Scientist: The target is a glutaredoxin family protein from Paraburkholderia, possibly just one domain of it, and the binder is a nanobody, numbered sequentially along its chain.

The target sequence is: MQTRTKPPRLVLYGRAWCHLCDDMHAALAPLAAAAGAQIEVIDVDSDPAFQALYDELVPVLLGDGVELCHYHLDEARVRAALGLGV

The starting nanobody is: EVQLVESGGGLVQPGGSLRLSCTASGMDFGYAPMGWYRQAPGNQRELAATINSSGRIYYADSVKGRFTISRDKNTVYLQMNSLKPEDTAVYYCHLLFLDESGRPVSYWGQGTQVTVSS

Backbone model:
Amino acid sequence: MQTRTKPPRLVLYGRAWCHLCDDMHAALAPLAAAAGAQIEVIDVDSDPAFQALYDELVPVLLGDGVELCHYHLDEARVRAALGLGV
Amino acid sequence: EVQLVESGGGLVQPGGSLRLSCTASGMDFGYAPMGWYRQAPGNQRELAATINSSGRIYYADSVKGRFTISRDKNTVYLQMNSLKPEDTAVYYCHLLFLDESGRPVSYWGQGTQVTVSS
Repeated sequence: MQTRTKPPRLVLYGRAWCHLCDDMHAALAPLAAAAGAQIEVIDVDSDPAFQALYDELVPVLLGDGVELCHYHLDEARVRAALGLGV
Repeated sequence: EVQLVESGGGLVQPGGSLRLSCTASGMDFGYAPMGWYRQAPGNQRELAATINSSGRIYYADSVKGRFTISRDKNTVYLQMNSLKPEDTAVYYCHLLFLDESGRPVSYWGQGTQVTVSS
């Protein structure tokens, strides 16, 4: 078994009434659970800087500040970021 | 303690250039968007430019092509070229941090005056 000292910090930028956002969150949840990582969901409408950066990209997923994917989950990149095997 | 230290403001002639810098200290802010808001007398504070940890950038239409934002970890820079009188404002460094509960928290510098006048 492998133990990690610190799982990546997962931040999912999205908004209410967003099917792609709901779909990405649902697909991400089991991967995050397998890696012991928590998902921080941020409403892009909560701050003008989030809107300015992400409004046209939601959902956007970052791991430790590195953009992993937007619109649709990239499972391979997410698995690599979380240290999950193939 | 979070501290934002700004520098680079001043008085310049129209067409001139200034470079602002801001360093955030107190924690590792590598994930957080950083940027610059500005506020002219009698106006609302407005977002001028912001940059995230992956290098995504936003510019307000009023500064696009004249201002360049860049970042080195906890330090953000704003290169302001071809300055106009309407760029006269107090410029505030802004750090948008996610706390331990995932809630966004804004941190602001004290502001630096930029004055563009002949």

Where does it sit?

Colleague: The target's site includes a helical stretch with F50, L53 and Y54, strand residues such as E40, I42 and E67, and loop residues R9, D47, D64 and G65. All structures here are computed, so every effect on binding is a prediction rather than a measurement.

Scientist: What's the nanobody edit pair R56L+H94P likely to do to binding?

Colleague: Likely diminish it. In CDR2, R56 lies against the target's L57 and forms a salt bridge with E67. Leucine instead touches the target's L53 and Y54, while binder S54 loses its hydrogen bond to E67. In CDR3, H94 only grazes the target, and proline makes no lasting contact. Losing the charge pair plausibly hurts, but the proline may contribute too.

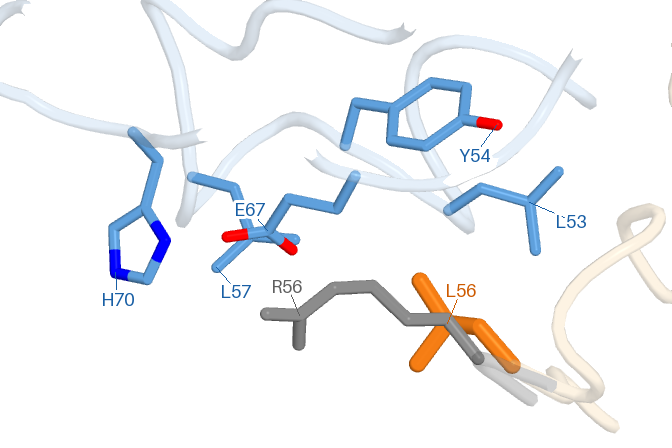
R56L beside target L53, Y54, L57 and E67, with the old side chain gray, the new one orange and target residues blue. These views use one predicted model apiece and draw its polar contacts as dashes; only those that persist from model to model count as bonds in the text.

Scientist: Evaluate R56F: better binder, worse binder, or equivalent?

Colleague: A much worse binder than the start, by prediction, with no reliable placement on the target. Arginine offers both a greasy stem for the target's L57 and a positive tip for E67. Neither hydrophobic replacement supplies that tip, which suggests the charge matters.

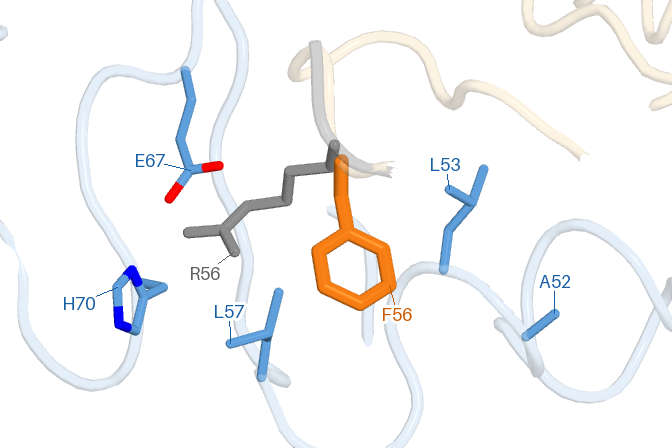
R56F overlaid on the earlier design's pose, near target L57, E67 and H70.

Scientist: How does L96D alter the way the binder recognises the target?

Colleague: Predicted recognition worsens sharply, and the binding position becomes uncertain. L96 in CDR3 rests against the target's D47 and F50. Aspartate would probably repel the first and offer little nonpolar surface to the second.

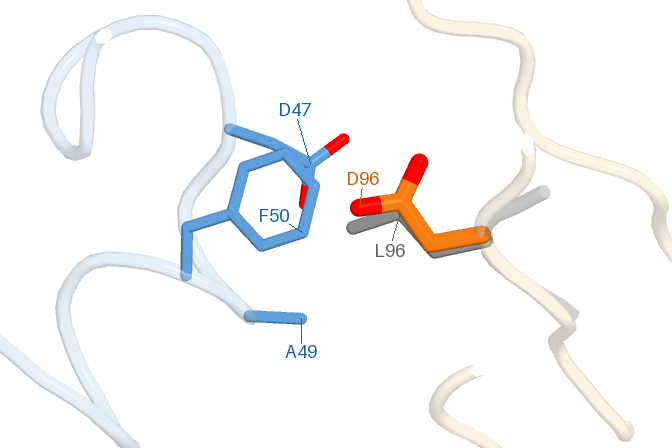
L96D overlaid on the earlier design's pose, near target D47, A49 and F50.

Scientist: What's S54G likely to do?

Colleague: Likely weaken binding. The binder's S54, in CDR2, hydrogen-bonds to the target backbone at G65 and E67, whereas glycine keeps no stable contact. Removing the hydroxyl probably costs an anchor, and glycine may also loosen the loop.

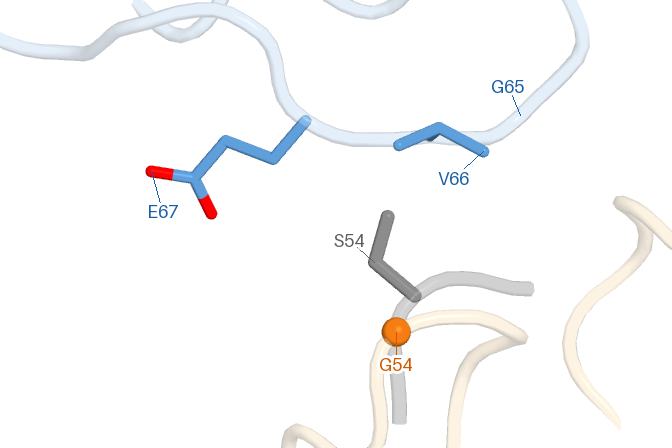
S54G beside target G65, V66 and E67.

Scientist: Is L98R better, worse, or equivalent?

Colleague: Predicted to be worse. L98 in CDR3 nestles against the target's V11 and I42, and its backbone hydrogen-bonds to R9. Arginine trades these for a salt bridge with the target's E40, and binder P104 loses contact with F50. An exposed charge pair, which competes with water, apparently cannot repay those losses.

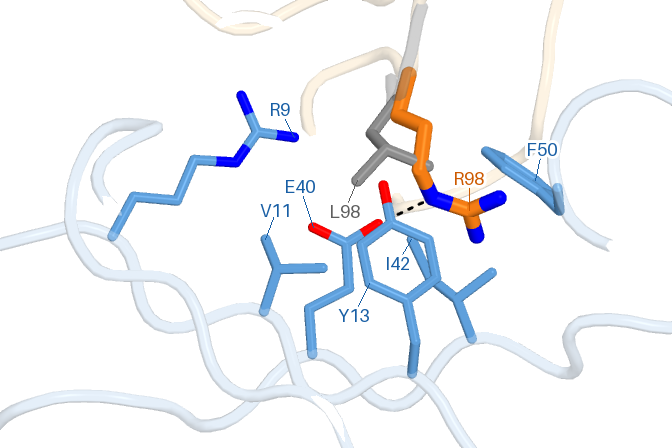
L98R among target R9, V11, E40, I42 and F50.

Scientist: How does L96I affect recognition?

Colleague: Recognition is predicted to improve. Isoleucine touches the same target residues as leucine, D47 and F50, so the contacts alone don't explain the gain. Branching closer to the backbone may give a snugger fit. This becomes the best design so far, and I96 carries forward.

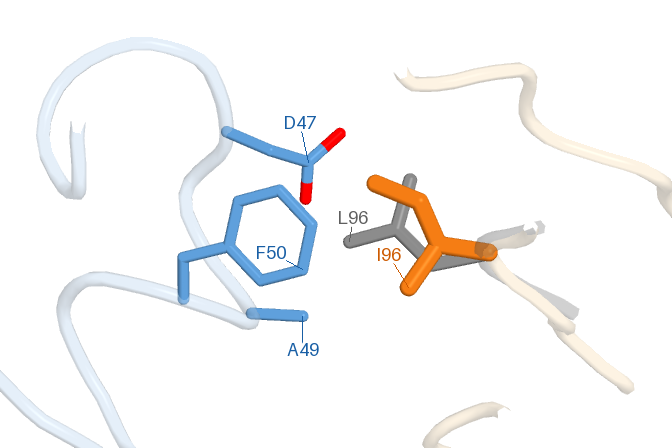
L96I beside target D47, A49 and F50.

Scientist: What would G102R+P104G do to binding?

Colleague: Likely nothing much. Both sit in CDR3. G102 brushes the target's E40 and I42, and arginine finds no lasting partner. Replacing P104 removes its contact with target F50, but binder L98 now reaches that ring and S106 hydrogen-bonds to target D47. These changes may cancel out, and neither edit is kept.

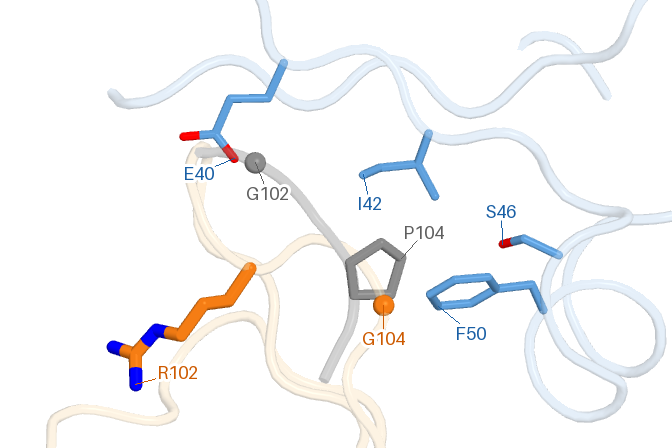
G102R+P104G near target E40, I42 and F50.

Scientist: How does S54K+H94Y compare with the best design so far?

Colleague: It is predicted to be a far worse binder, with no trustworthy docked position. Lysine removes the serine hydroxyl suited to the target backbone at G65 and E67, while tyrosine adds bulk where H94 skims target D47 and A49. The first fits what S54G suggests, but either edit could be responsible.

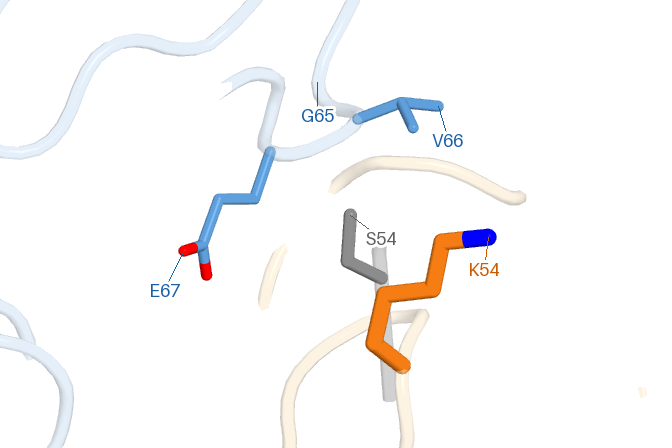
S54K beside target G65, V66 and E67.

Scientist: What happens to recognition with I57F+L98K?

Colleague: It worsens greatly in the prediction, again without a dependable placement. The binder's I57, in CDR2, hardly meets the target's L53. Lysine at 98 would bring a charge to the nonpolar target residues V11 and I42. That echoes L98R, though the phenylalanine's share is unknown.

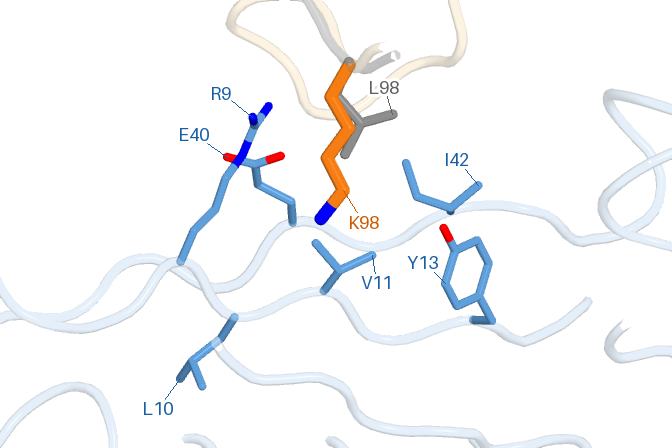
L98K overlaid on the earlier design's pose, near target R9, V11, E40 and I42.

Scientist: What's L98D likely to do to binding?

Colleague: Likely diminish it greatly. Aspartate forms a salt bridge with the target's R9, but gives up leucine's backbone hydrogen bond and its contacts with V11 and I42. The nanobody shifts, gaining contacts at target A49 and L53 while losing others at Y54 and G65. Either charge seems a poor substitute for nonpolar contact here.

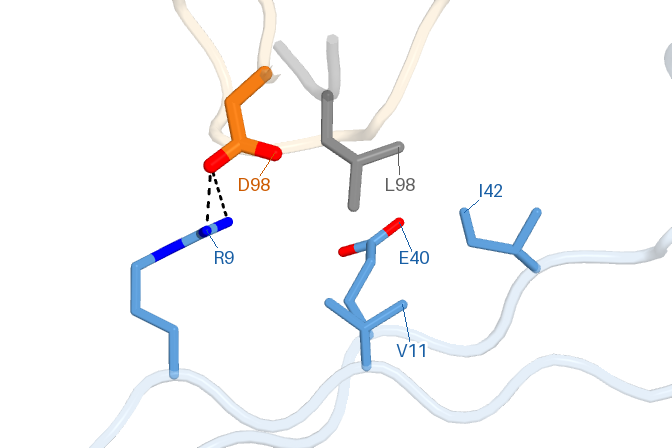
L98D among target R9, V11, E40 and I42.

Scientist: Evaluate H94D+G102A: better, worse, or equivalent?

Colleague: About equivalent, as modelled. Aspartate replaces a marginal histidine contact and puts a negative charge near the target's D47, while alanine adds a contact with target E40. Repulsion and packing may offset each other, or both may matter little. The design with L96I alone remains the best so far.

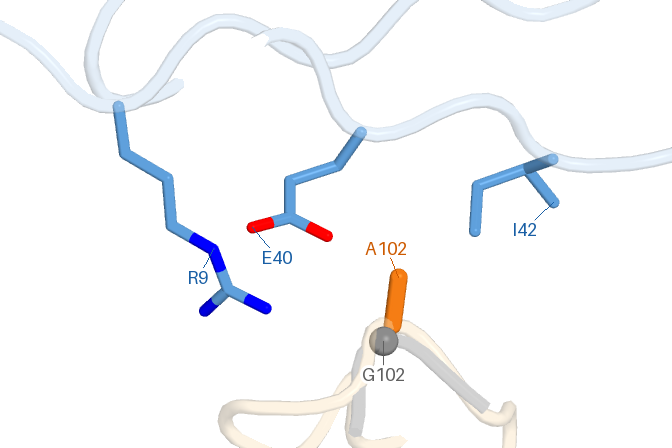
G102A near target R9, E40 and I42.

Scientist: How does Y31G+S106Q alter recognition?

Colleague: Predicted recognition worsens considerably. In the best design so far, Y31 in CDR1 leans on the target's R9 and hydrogen-bonds to it. Glycine only grazes target D64 and G65, and binder S53 stops resting against G65. Glutamine at 106 turns a faint contact with target D47 into a hydrogen bond. Losing the tyrosine is a plausible cause, but the edits aren't separated.

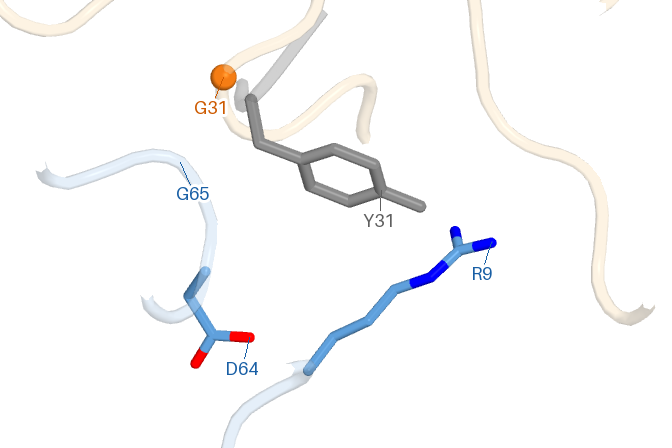
Y31G near target R9, D64 and G65.

Scientist: What's L98I likely to do to binding?

Colleague: Likely enhance it. Isoleucine keeps the backbone hydrogen bond to the target's R9 and the contacts with V11 and I42, and adds packing against R9 and Y13. Binder P104 also reaches target I42, and S106 hydrogen-bonds to D47. The patch seems to suit a nonpolar side chain of this shape. L96I+L98I is now the best design so far.

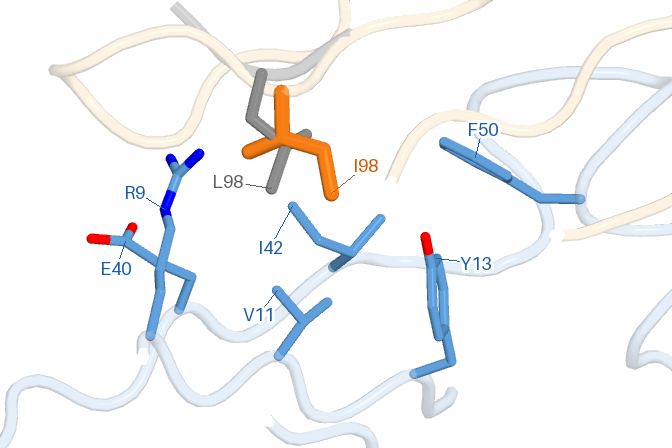
L98I among target R9, V11, Y13 and I42.

Scientist: Does Y31K give a better, worse, or equivalent binder?

Colleague: A worse one, by prediction, so it is set aside. Y31 now lies against the target's D64 and G65. Lysine keeps both contacts and adds a salt bridge with D64, so the contacts don't account for the decline. Perhaps a flexible chain replaces the broad ring poorly in this setting.

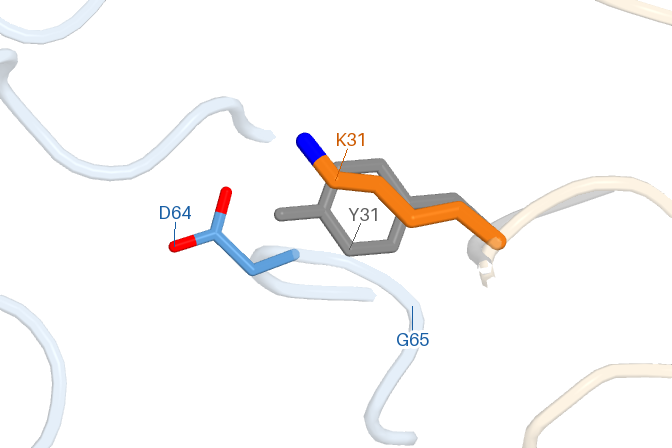
Y31K beside target D64 and G65.

Scientist: How does Y31K+P33I change recognition?

Colleague: Recognition is predicted to improve over the best design so far. K31 again replaces tyrosine against the target's D64 and G65 and pairs with D64. Also in CDR1, P33 touches only the target's L53, whereas isoleucine spans F50, L53 and Y54. Some contacts disappear, including binder N52 with target L53, I98 with Y13, and S106 with D47.

Since Y31K alone is predicted to hurt, P33I accounts for the turnaround, probably by covering more of the hydrophobic helix face. Whether it would do as well with tyrosine at 31 is unknown. Both edits carry forward.

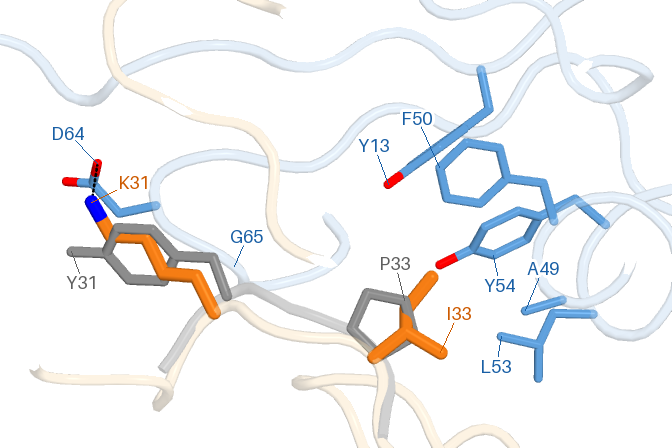
Y31K+P33I beside target F50, L53, Y54, D64 and G65.

Scientist: What's S53F likely to do to binding?

Colleague: Likely diminish it. The binder's S53, in CDR2, sits against the target's G65 and hydrogen-bonds to its backbone. Phenylalanine touches G65 and V66 but cannot make that side-chain bond. The exposed backbone seems better served by a small polar group, so serine stays.

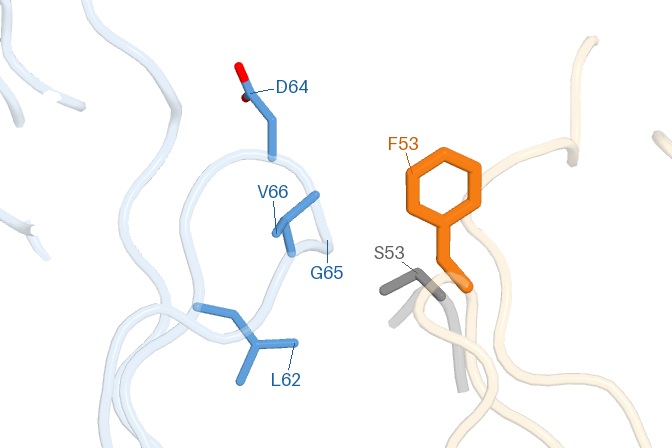
S53F near target L62, D64, G65 and V66.

Scientist: Which design is best overall?

Colleague: The one with Y31K+P33I+L96I+L98I. It is predicted to bind far better than the start, with a confidently modelled interface.

Its sequence is: EVQLVESGGGLVQPGGSLRLSCTASGMDFGKAIMGWYRQAPGNQRELAATINSSGRIYYADSVKGRFTISRDKNTVYLQMNSLKPEDTAVYYCHLIFIDESGRPVSYWGQGTQVTVSS

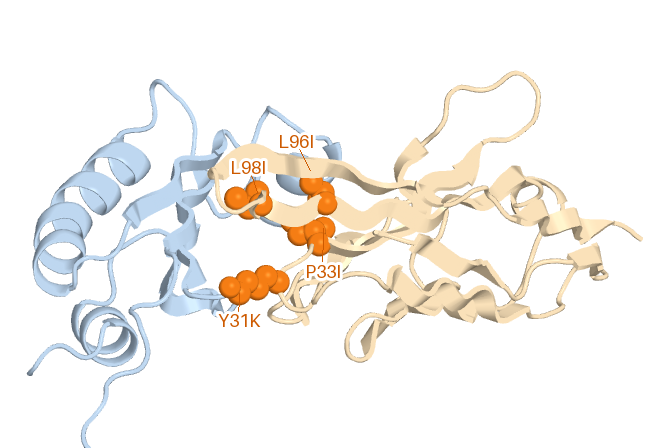
The final complex, with the target pale blue, the binder pale orange and side chains that differ from the start as orange spheres.

Scientist: So what does this target want from a binder?

Colleague: The predictions favor branched nonpolar side chains at three binder positions: I33 across the target's F50, L53 and Y54, I96 against D47 and F50, and I98 against I42. Backbone hydrogen bonds from binder 98 and 99 to target R9 accompany that packing.

In CDR2, they favor small hydroxyl side chains at 53 and 54 for the target backbone at G65 and E67, and arginine at 56, which in the final design reaches target L57, E67 and H70. Position 31 takes tyrosine, or lysine alongside I33, while 102 and 104 appear more tolerant.

They disfavor aspartate at 96, either charge at 98, hydrophobic replacements at 56, and loss of the CDR2 serines. A new salt bridge is not enough by itself: the designs predicted to bind better all preserve the polar anchors of CDR2 and refine the nonpolar fit.